The target was the head-tail adaptor protein from Listeria.

Target sequence: MPKVTTNSRKWKAEVMNRVQTIDNNDRPVTTYTFSRIAYYKTLGVTSTEKYQSAKESSEVVKRINIALDNRINTKDFGIRIGEQMYNIERIWTDDDQREMELSLSYVD

Starting minibinder sequence: DEEEEEELEFLIPRAAQYLILYIEEGGSADWREDFRFGARIVRRLREKVPEDNELMRELLRILRRAERV

The two are predicted to dock like this:
Amino acid sequence: MPKVTTNSRKWKAEVMNRVQTIDNNDRPVTTYTFSRIAYYKTLGVTSTEKYQSAKESSEVVKRINIALDNRINTKDFGIRIGEQMYNIERIWTDDDQREMELSLSYVD
Amino acid sequence: DEEEEEELEFLIPRAAQYLILYIEEGGSADWREDFRFGARIVRRLREKVPEDNELMRELLRILRRAERV
Repeated sequence: MPKVTTNSRKWKAEVMNRVQTIDNNDRPVTTYTFSRIAYYKTLGVTSTEKYQSAKESSEVVKRINIALDNRINTKDFGIRIGEQMYNIERIWTDDDQREMELSLSYVD
Repeated sequence: DEEEEEELEFLIPRAAQYLILYIEEGGSADWREDFRFGARIVRRLREKVPEDNELMRELLRILRRAERV
């Protein structure tokens, strides 16, 4: 992992695999395993987007821009920033600029 | 310009990420565009950031690793 000065933690997110398995009692268990680091830029979440997302799904609280990785989807992945886990509610990709935007909600 | 400087500080880790993705995937063809894109960003950064900058030096080391894959 390349070293970036005092600002590297500001931009570091962890892409986490969301893994569902069955325990010994046939109950589903969700776990998160580390996949890779993604350096992100925080994007604004407008009041309109916040209200509309809450009506349709979990409330989007953060939107980030990362390098394009078409393997990432909303079902099989989550994002961890610091100690906070996030669900990925929406993905928008820009193939020409090779980047993507992730709309994130809290994992309870 | 503080906004431009902040943008440049972000581009260094972004370029490193593209190059590291290529390195970690063994230089496979599926990730060759990541190498090209990362290298393009490095070229832009070299126009504006001195090569004796500590972050730029580390980025150039990563570029050289990617070129040897």

All structures and outcomes described here were predicted computationally, and none was tested by experiment.

## Round 1: R14K and L55K

Two substitutions, R14K and L55K, were made in the starting design, the first template. In helix 1, binder Arg14 hydrogen-bonded to the side chain and backbone of target Asn65, lay against Ile66 and Ala67, and formed a salt bridge with Glu99. In helix 3, Leu55 touched target Thr5. The predicted verdict was a loss. The variant could not be placed reliably on the target. Lysine may lack the hydrogen-bonding reach of arginine, although either substitution could have been responsible.

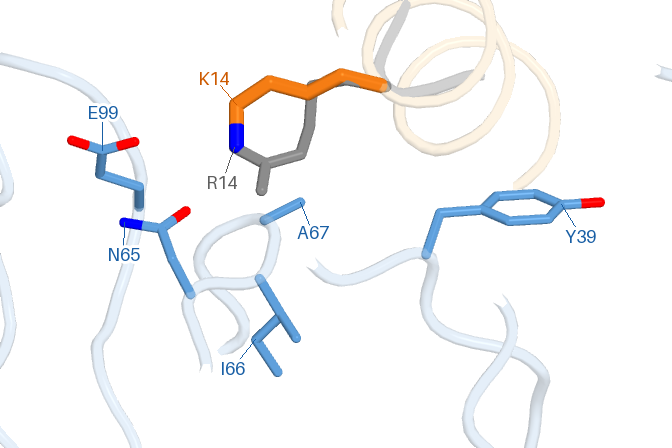
R14K overlaid on the template pose, with the old side chain in gray, the new one in orange, and target Tyr39, Asn65, Ile66, Ala67 and Glu99 in blue. In every panel, a dashed line is a polar contact in that particular model; the text counts only contacts that most of the models share.

## Round 2: Q17D

Q17D replaced a helix 1 glutamine that contacted target Ala38, Tyr39 and Ala67 and hydrogen-bonded to the Tyr39 backbone. Predicted binding improved, and the variant became the template. Binder Asp17 kept these interactions except the one with target Ala67. The shorter, less flexible side chain may have held the backbone hydrogen bond at a lower entropic cost.

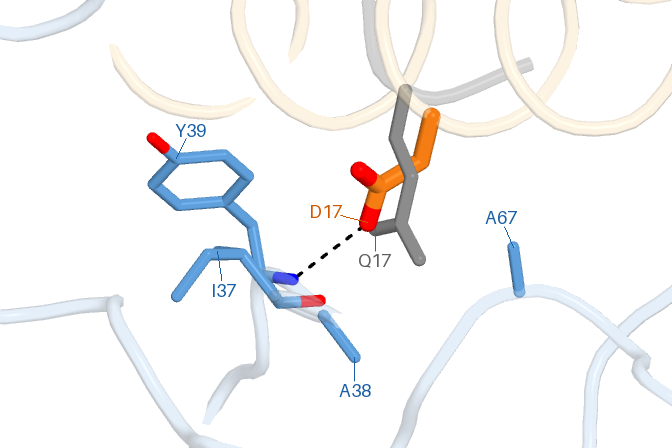
Q17D with target Ile37, Ala38, Tyr39 and Ala67.

## Round 3: E24F and L55F

E24F replaced a helix 1 glutamate salt-bridged to target Arg71, and L55F replaced the helix 3 leucine, which now rested on target Thr6. Relative to the template, the computed outcome was a large loss. No dependable binding mode emerged. Removal of the charge pair, added aromatic bulk or both may have contributed.

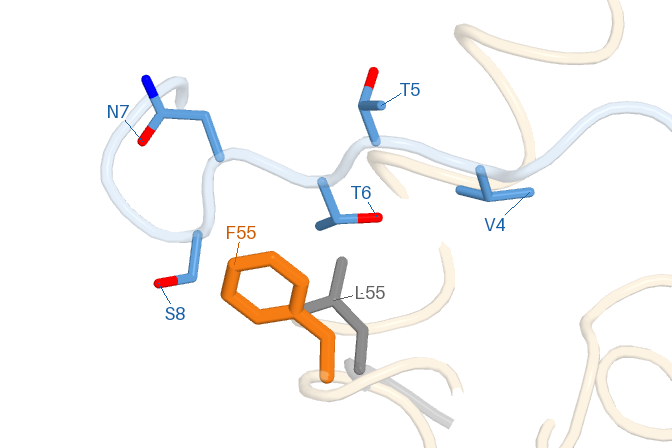
L55F with target residues Val4 to Ser8.

## Round 4: R14N

R14N exchanged the helix 1 arginine that engaged target Asn65, Ile66, Ala67 and Glu99. On evaluation, the predicted verdict was a large loss. The new contacts could not be assigned. Asparagine can form hydrogen bonds, but it is neutral and was probably too short to bridge target Asn65 and Glu99.

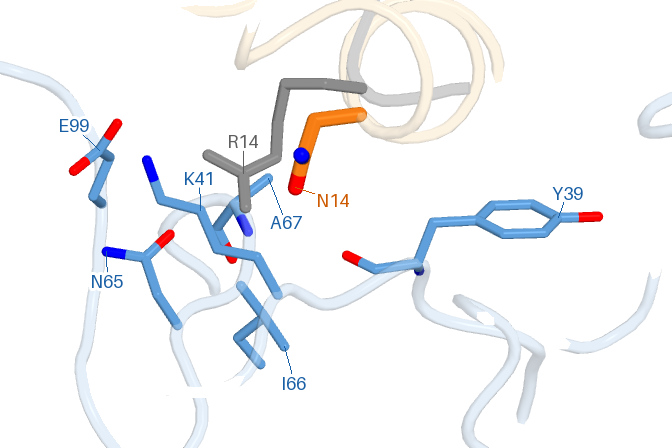
R14N overlaid on the template pose, near target Asn65, Ile66, Ala67 and Glu99.

## Round 5: Y18G

Y18G removed a helix 1 tyrosine that lay against target Ala67 and Arg98 and hydrogen-bonded to the Arg98 backbone. Modelled binding worsened sharply. The binder's placement became uncertain. Glycine offers neither the ring nor the hydroxyl that appeared to fit this site, and it may also have loosened the helix.

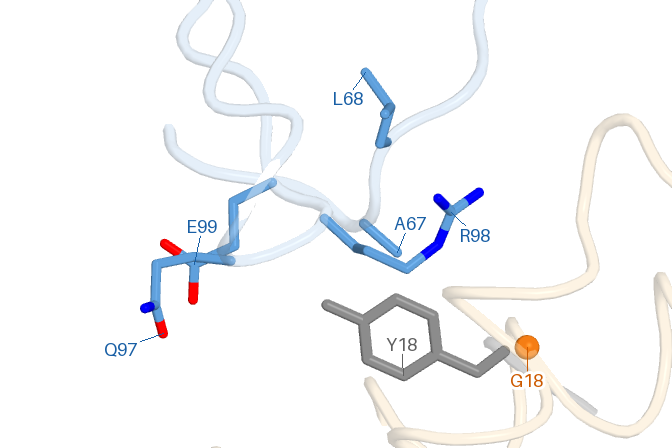
Y18G overlaid on the template pose, near target Ala67, Gln97 and Arg98.

## Round 6: E33Y

E33Y altered a helix 2 glutamate that only grazed target Arg98. Against the template, the predicted outcome was a loss. No reliable complex was obtained. The acid may have complemented the target arginine's charge, or the tyrosine ring may have been hard to accommodate.

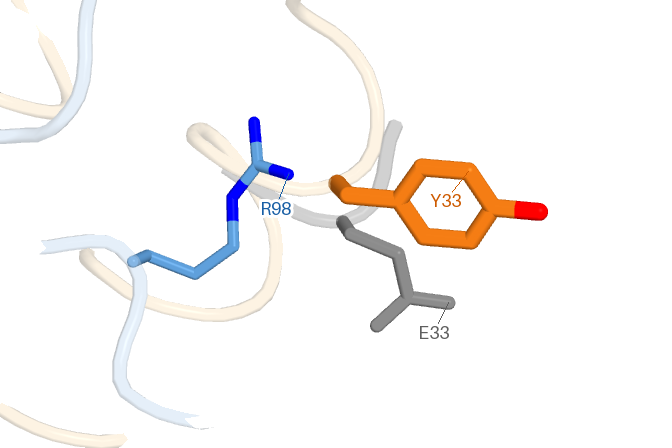
E33Y beside target Arg98.

## Round 7: R57D

R57D reversed the charge of a helix 3 residue that had no persistent contact with the target. The computed verdict was a large loss. The variant had no well-defined bound position, and the contacts did not explain the result. An effect on the binder's own fold was one possibility.

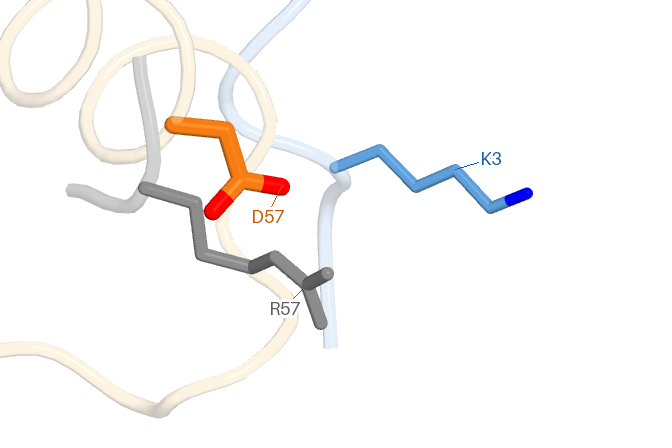
R57D with target Lys3.

## Round 8: E9F and D17P

E9F and D17P were combined in helix 1. Binder Glu9 had touched target Trp11, while binder Asp17 had contacted target Ala38 and Tyr39 and hydrogen-bonded to the latter's backbone. Predicted binding worsened greatly. The interface could no longer be modelled with confidence. Proline cannot reproduce the aspartate's hydrogen bond and may have distorted the helix, but its effect was not separated from that of E9F.

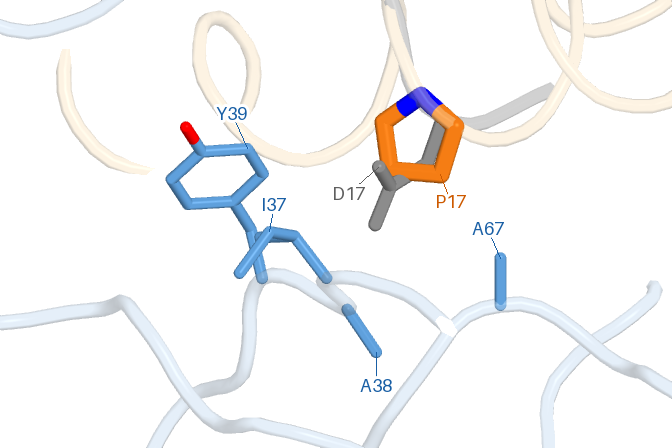
D17P overlaid on the template pose, near target Ile37, Ala38, Tyr39 and Ala67.

## Round 9: Y18W

Y18W enlarged the helix 1 aromatic residue that met target Ala67 and Arg98 and bonded to the Arg98 backbone. Compared with the template, the modelled outcome was a large loss. No trustworthy arrangement was found. Together with Y18G, this suggested that the site depended on the size and hydroxyl of tyrosine, and that aromatic character alone was insufficient.

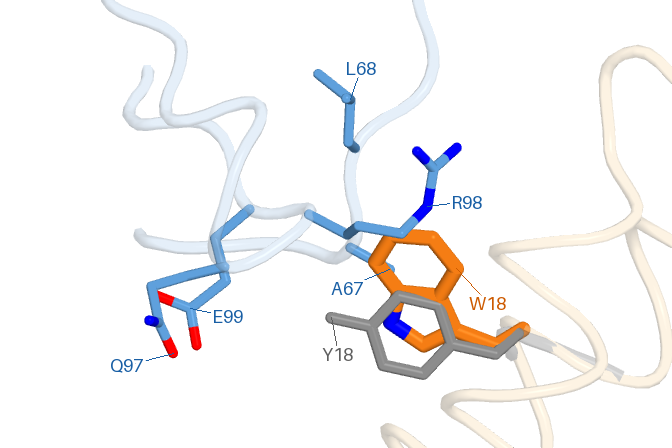
Y18W overlaid on the template pose, near target Ala67, Gln97 and Arg98.

## Round 10: W31V

W31V reduced a binder loop tryptophan that brushed target Asp69 and Arg71. The predicted verdict was neutral, and the template was retained. Binder Val31 made marginal contact with target Arg98, and binder Tyr18 gained a hydrogen bond to the backbone of target Gln97. The large ring apparently contributed little at this edge of the interface.

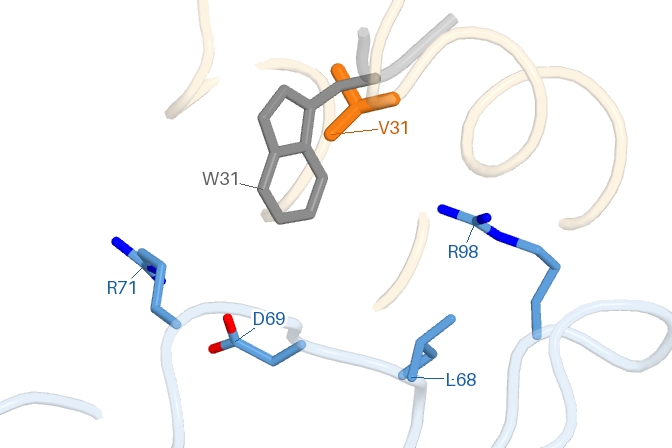
W31V with target Leu68, Asp69, Arg71 and Arg98.

## Round 11: R14V

R14V put a small, branched side chain in place of the helix 1 arginine that bonded to target Asn65 and Glu99. Computed binding worsened markedly. The variant adopted no clear orientation on the target. Valine can supply neither the side-chain hydrogen bonds nor the salt bridge, which probably accounted for the loss.

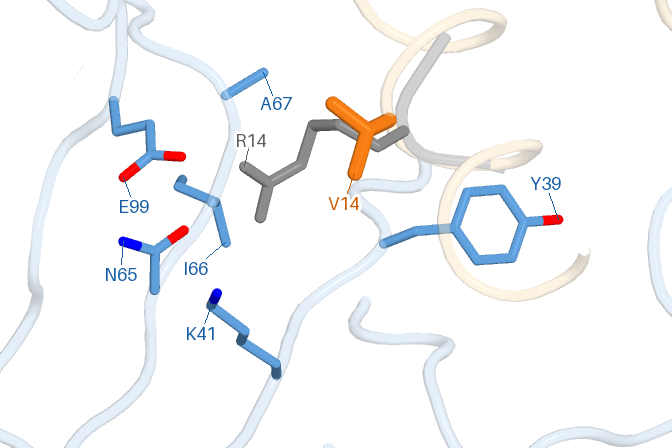
R14V overlaid on the template pose, near target Asn65, Ile66, Ala67 and Glu99.

## Round 12: E9L and E54K

E9L replaced the helix 1 glutamate adjoining target Trp11, and E54K replaced a helix 3 glutamate with no lasting target contact. With the template as reference, the predicted outcome was a large loss. The new contacts were indeterminate. Both substitutions made the binder less negative, which may have suited this lysine- and arginine-rich site poorly, but neither was examined alone.

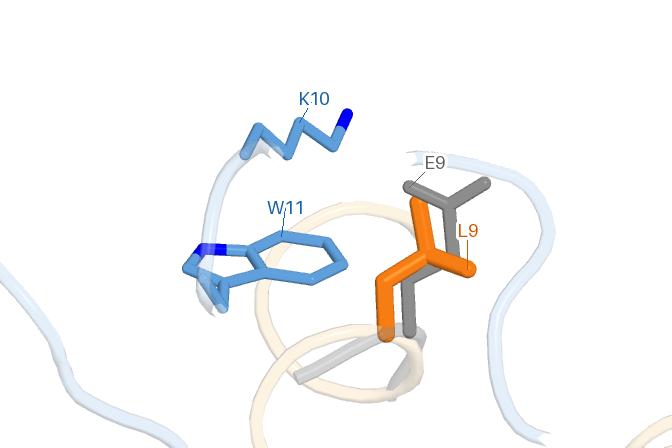
E9L overlaid on the template pose, near target Lys10 and Trp11.

## Round 13: E58Y

E58Y changed a helix 3 glutamate that did not consistently reach the target. The modelled verdict was a large loss. No convincing complex formed in the prediction. The contacts offered no explanation, although lost charge or added bulk could have acted indirectly.

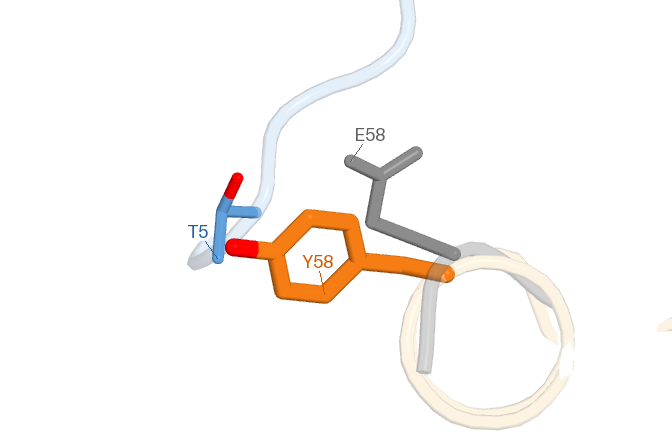
E58Y overlaid on the template pose, with target Thr5.

## Round 14: R14F

R14F introduced an aromatic ring in helix 1, where arginine had covered target Ile66 and Ala67 and bonded to Asn65 and Glu99. Predicted binding worsened severely. The bound geometry was unresolved. Since lysine, asparagine and valine had also fared worse, the position appeared to need arginine's combination of length, charge and hydrogen-bond donors.

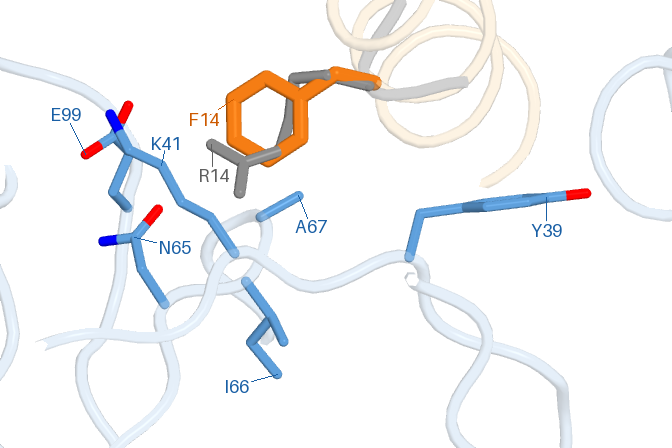
R14F with target Tyr39, Lys41, Asn65, Ile66, Ala67 and Glu99.

## Round 15: P13Y

P13Y replaced a helix 1 proline that rested against target Tyr39. Relative to the template, the computed outcome was a gain, and P13Y was carried forward with Q17D. Binder Tyr13 contacted target Ser8, Trp11 and Tyr39, and binder Glu6 gained a salt bridge with target Lys10. The ring probably covered more of this aromatic patch, and removing proline may also have steadied the helix.

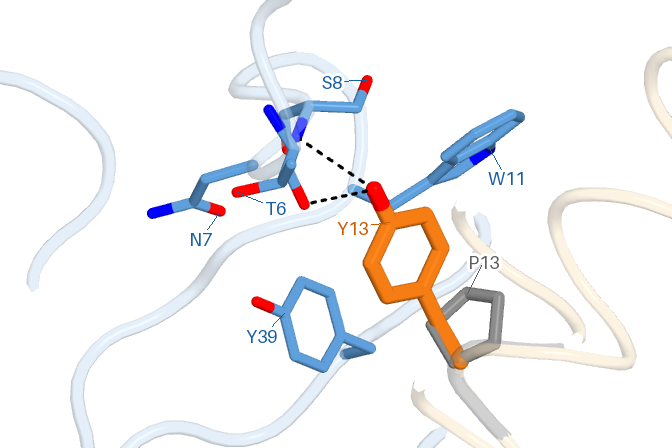
P13Y with target Thr6, Asn7, Ser8, Trp11 and Tyr39.

## Round 16: D17E and E33A

D17E lengthened the helix 1 aspartate that touched target Tyr39 and bonded to its backbone, while E33A shortened the helix 2 glutamate lying against target Arg98. Modelled binding worsened, and neither substitution was kept.

Binder Glu17 retained the hydrogen bond, contacted target Ala38 and Ala67, and formed a salt bridge with target Arg36. Binder Ala33 still touched target Arg98. Elsewhere, binder Phe10 reached target Tyr39, binder Arg14 hydrogen-bonded to that residue's backbone, and binder Trp31 met target Asp69. These added contacts did not explain the loss. Greater flexibility at position 17 or the missing charge at position 33 may have outweighed them.

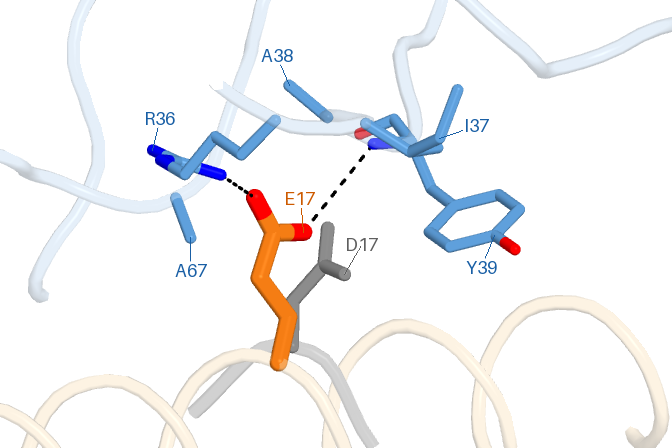
D17E with target Arg36, Ala38, Tyr39 and Ala67.

## Round 17: D34T and F37Q

D34T and F37Q were made in helix 2, where Asp34 formed a salt bridge with target Arg98 and Phe37 lay against target Gln97 and Arg98. The predicted verdict was a large gain, and both substitutions entered the template.

Binder Thr34 hydrogen-bonded to target Arg98. Binder Gln37 stayed against that arginine and added a hydrogen bond to the backbone of target Gln97, while binder Trp31 gained contact with target Asp69. Neutral polar side chains may have matched this polar surface more closely, although the gain could not be assigned to either substitution.

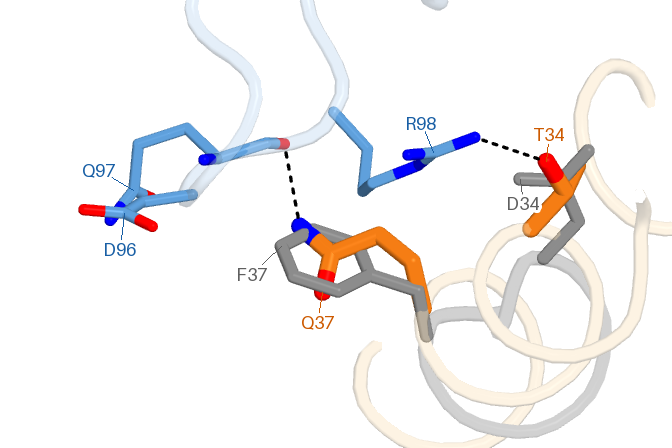
D34T and F37Q with target Asp96, Gln97 and Arg98.

## Round 18: E58D

E58D shortened a helix 3 glutamate that lacked any stable target contact. Predicted binding held, and the template was left unchanged. Binder Asp58 likewise made no sustained contact. The contrast with E58Y suggested that retaining the charge or avoiding bulk mattered at this position.

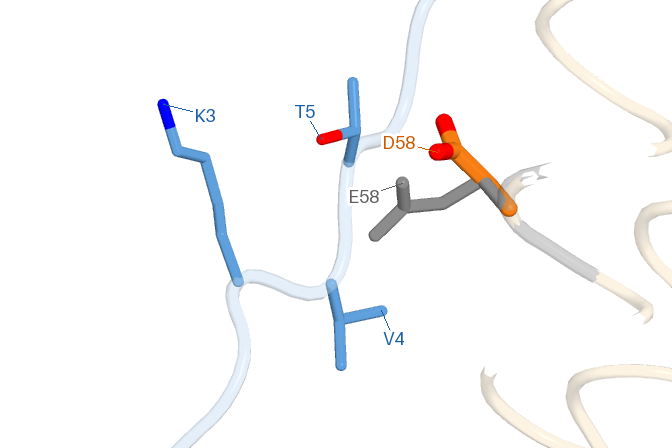
E58D with target Lys3, Val4 and Thr5.

## Final design and target preferences

The best design was that of round 17. It carried P13Y, Q17D, D34T and F37Q, had a confidently modelled interface, and was predicted to bind far better than the starting design.

Final sequence: DEEEEEELEFLIYRAADYLILYIEEGGSADWRETFRQGARIVRRLREKVPEDNELMRELLRILRRAERV

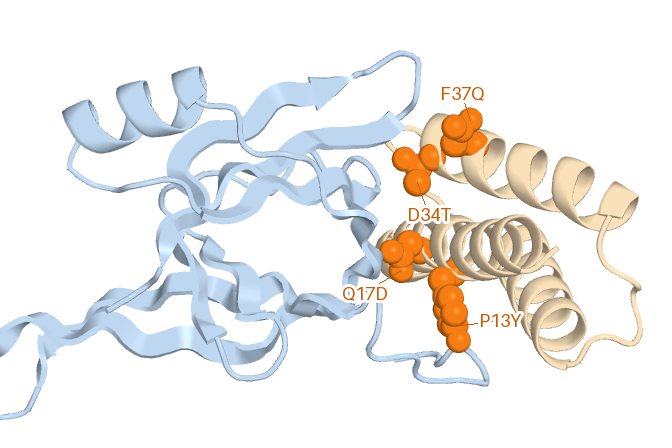
The final complex, with the target in pale blue, the binder in pale orange, and side chains that differ from the start as orange spheres.

The predictions favored an interface carried by binder helix 1, with arginine at position 14 to engage target Asn65 and Glu99, and tyrosine at position 18 to meet target Ala67 and the backbone of Gln97 and Arg98. They also favored tyrosine over proline at position 13, against target Trp11 and Tyr39, and a short aspartate at position 17 for the target Tyr39 backbone. In helix 2, the neutral polar pair Thr34 and Gln37 was preferred opposite target Gln97 and Arg98. Binder Phe10, Leu21 and Glu25 also made contacts but were never varied, whereas loop position 31 tolerated valine.

The predictions argued against replacing binder Arg14 or Tyr18, even with similar residues, and against tyrosine at position 33. Proline or glutamate at position 17 and hydrophobic replacements for binder Glu9 or Glu24 were disfavored less conclusively, having appeared only in paired substitutions. Even without steady target contact, helix 3 fared better in the models when charge reversal at position 57 and an aromatic ring at position 58 were avoided.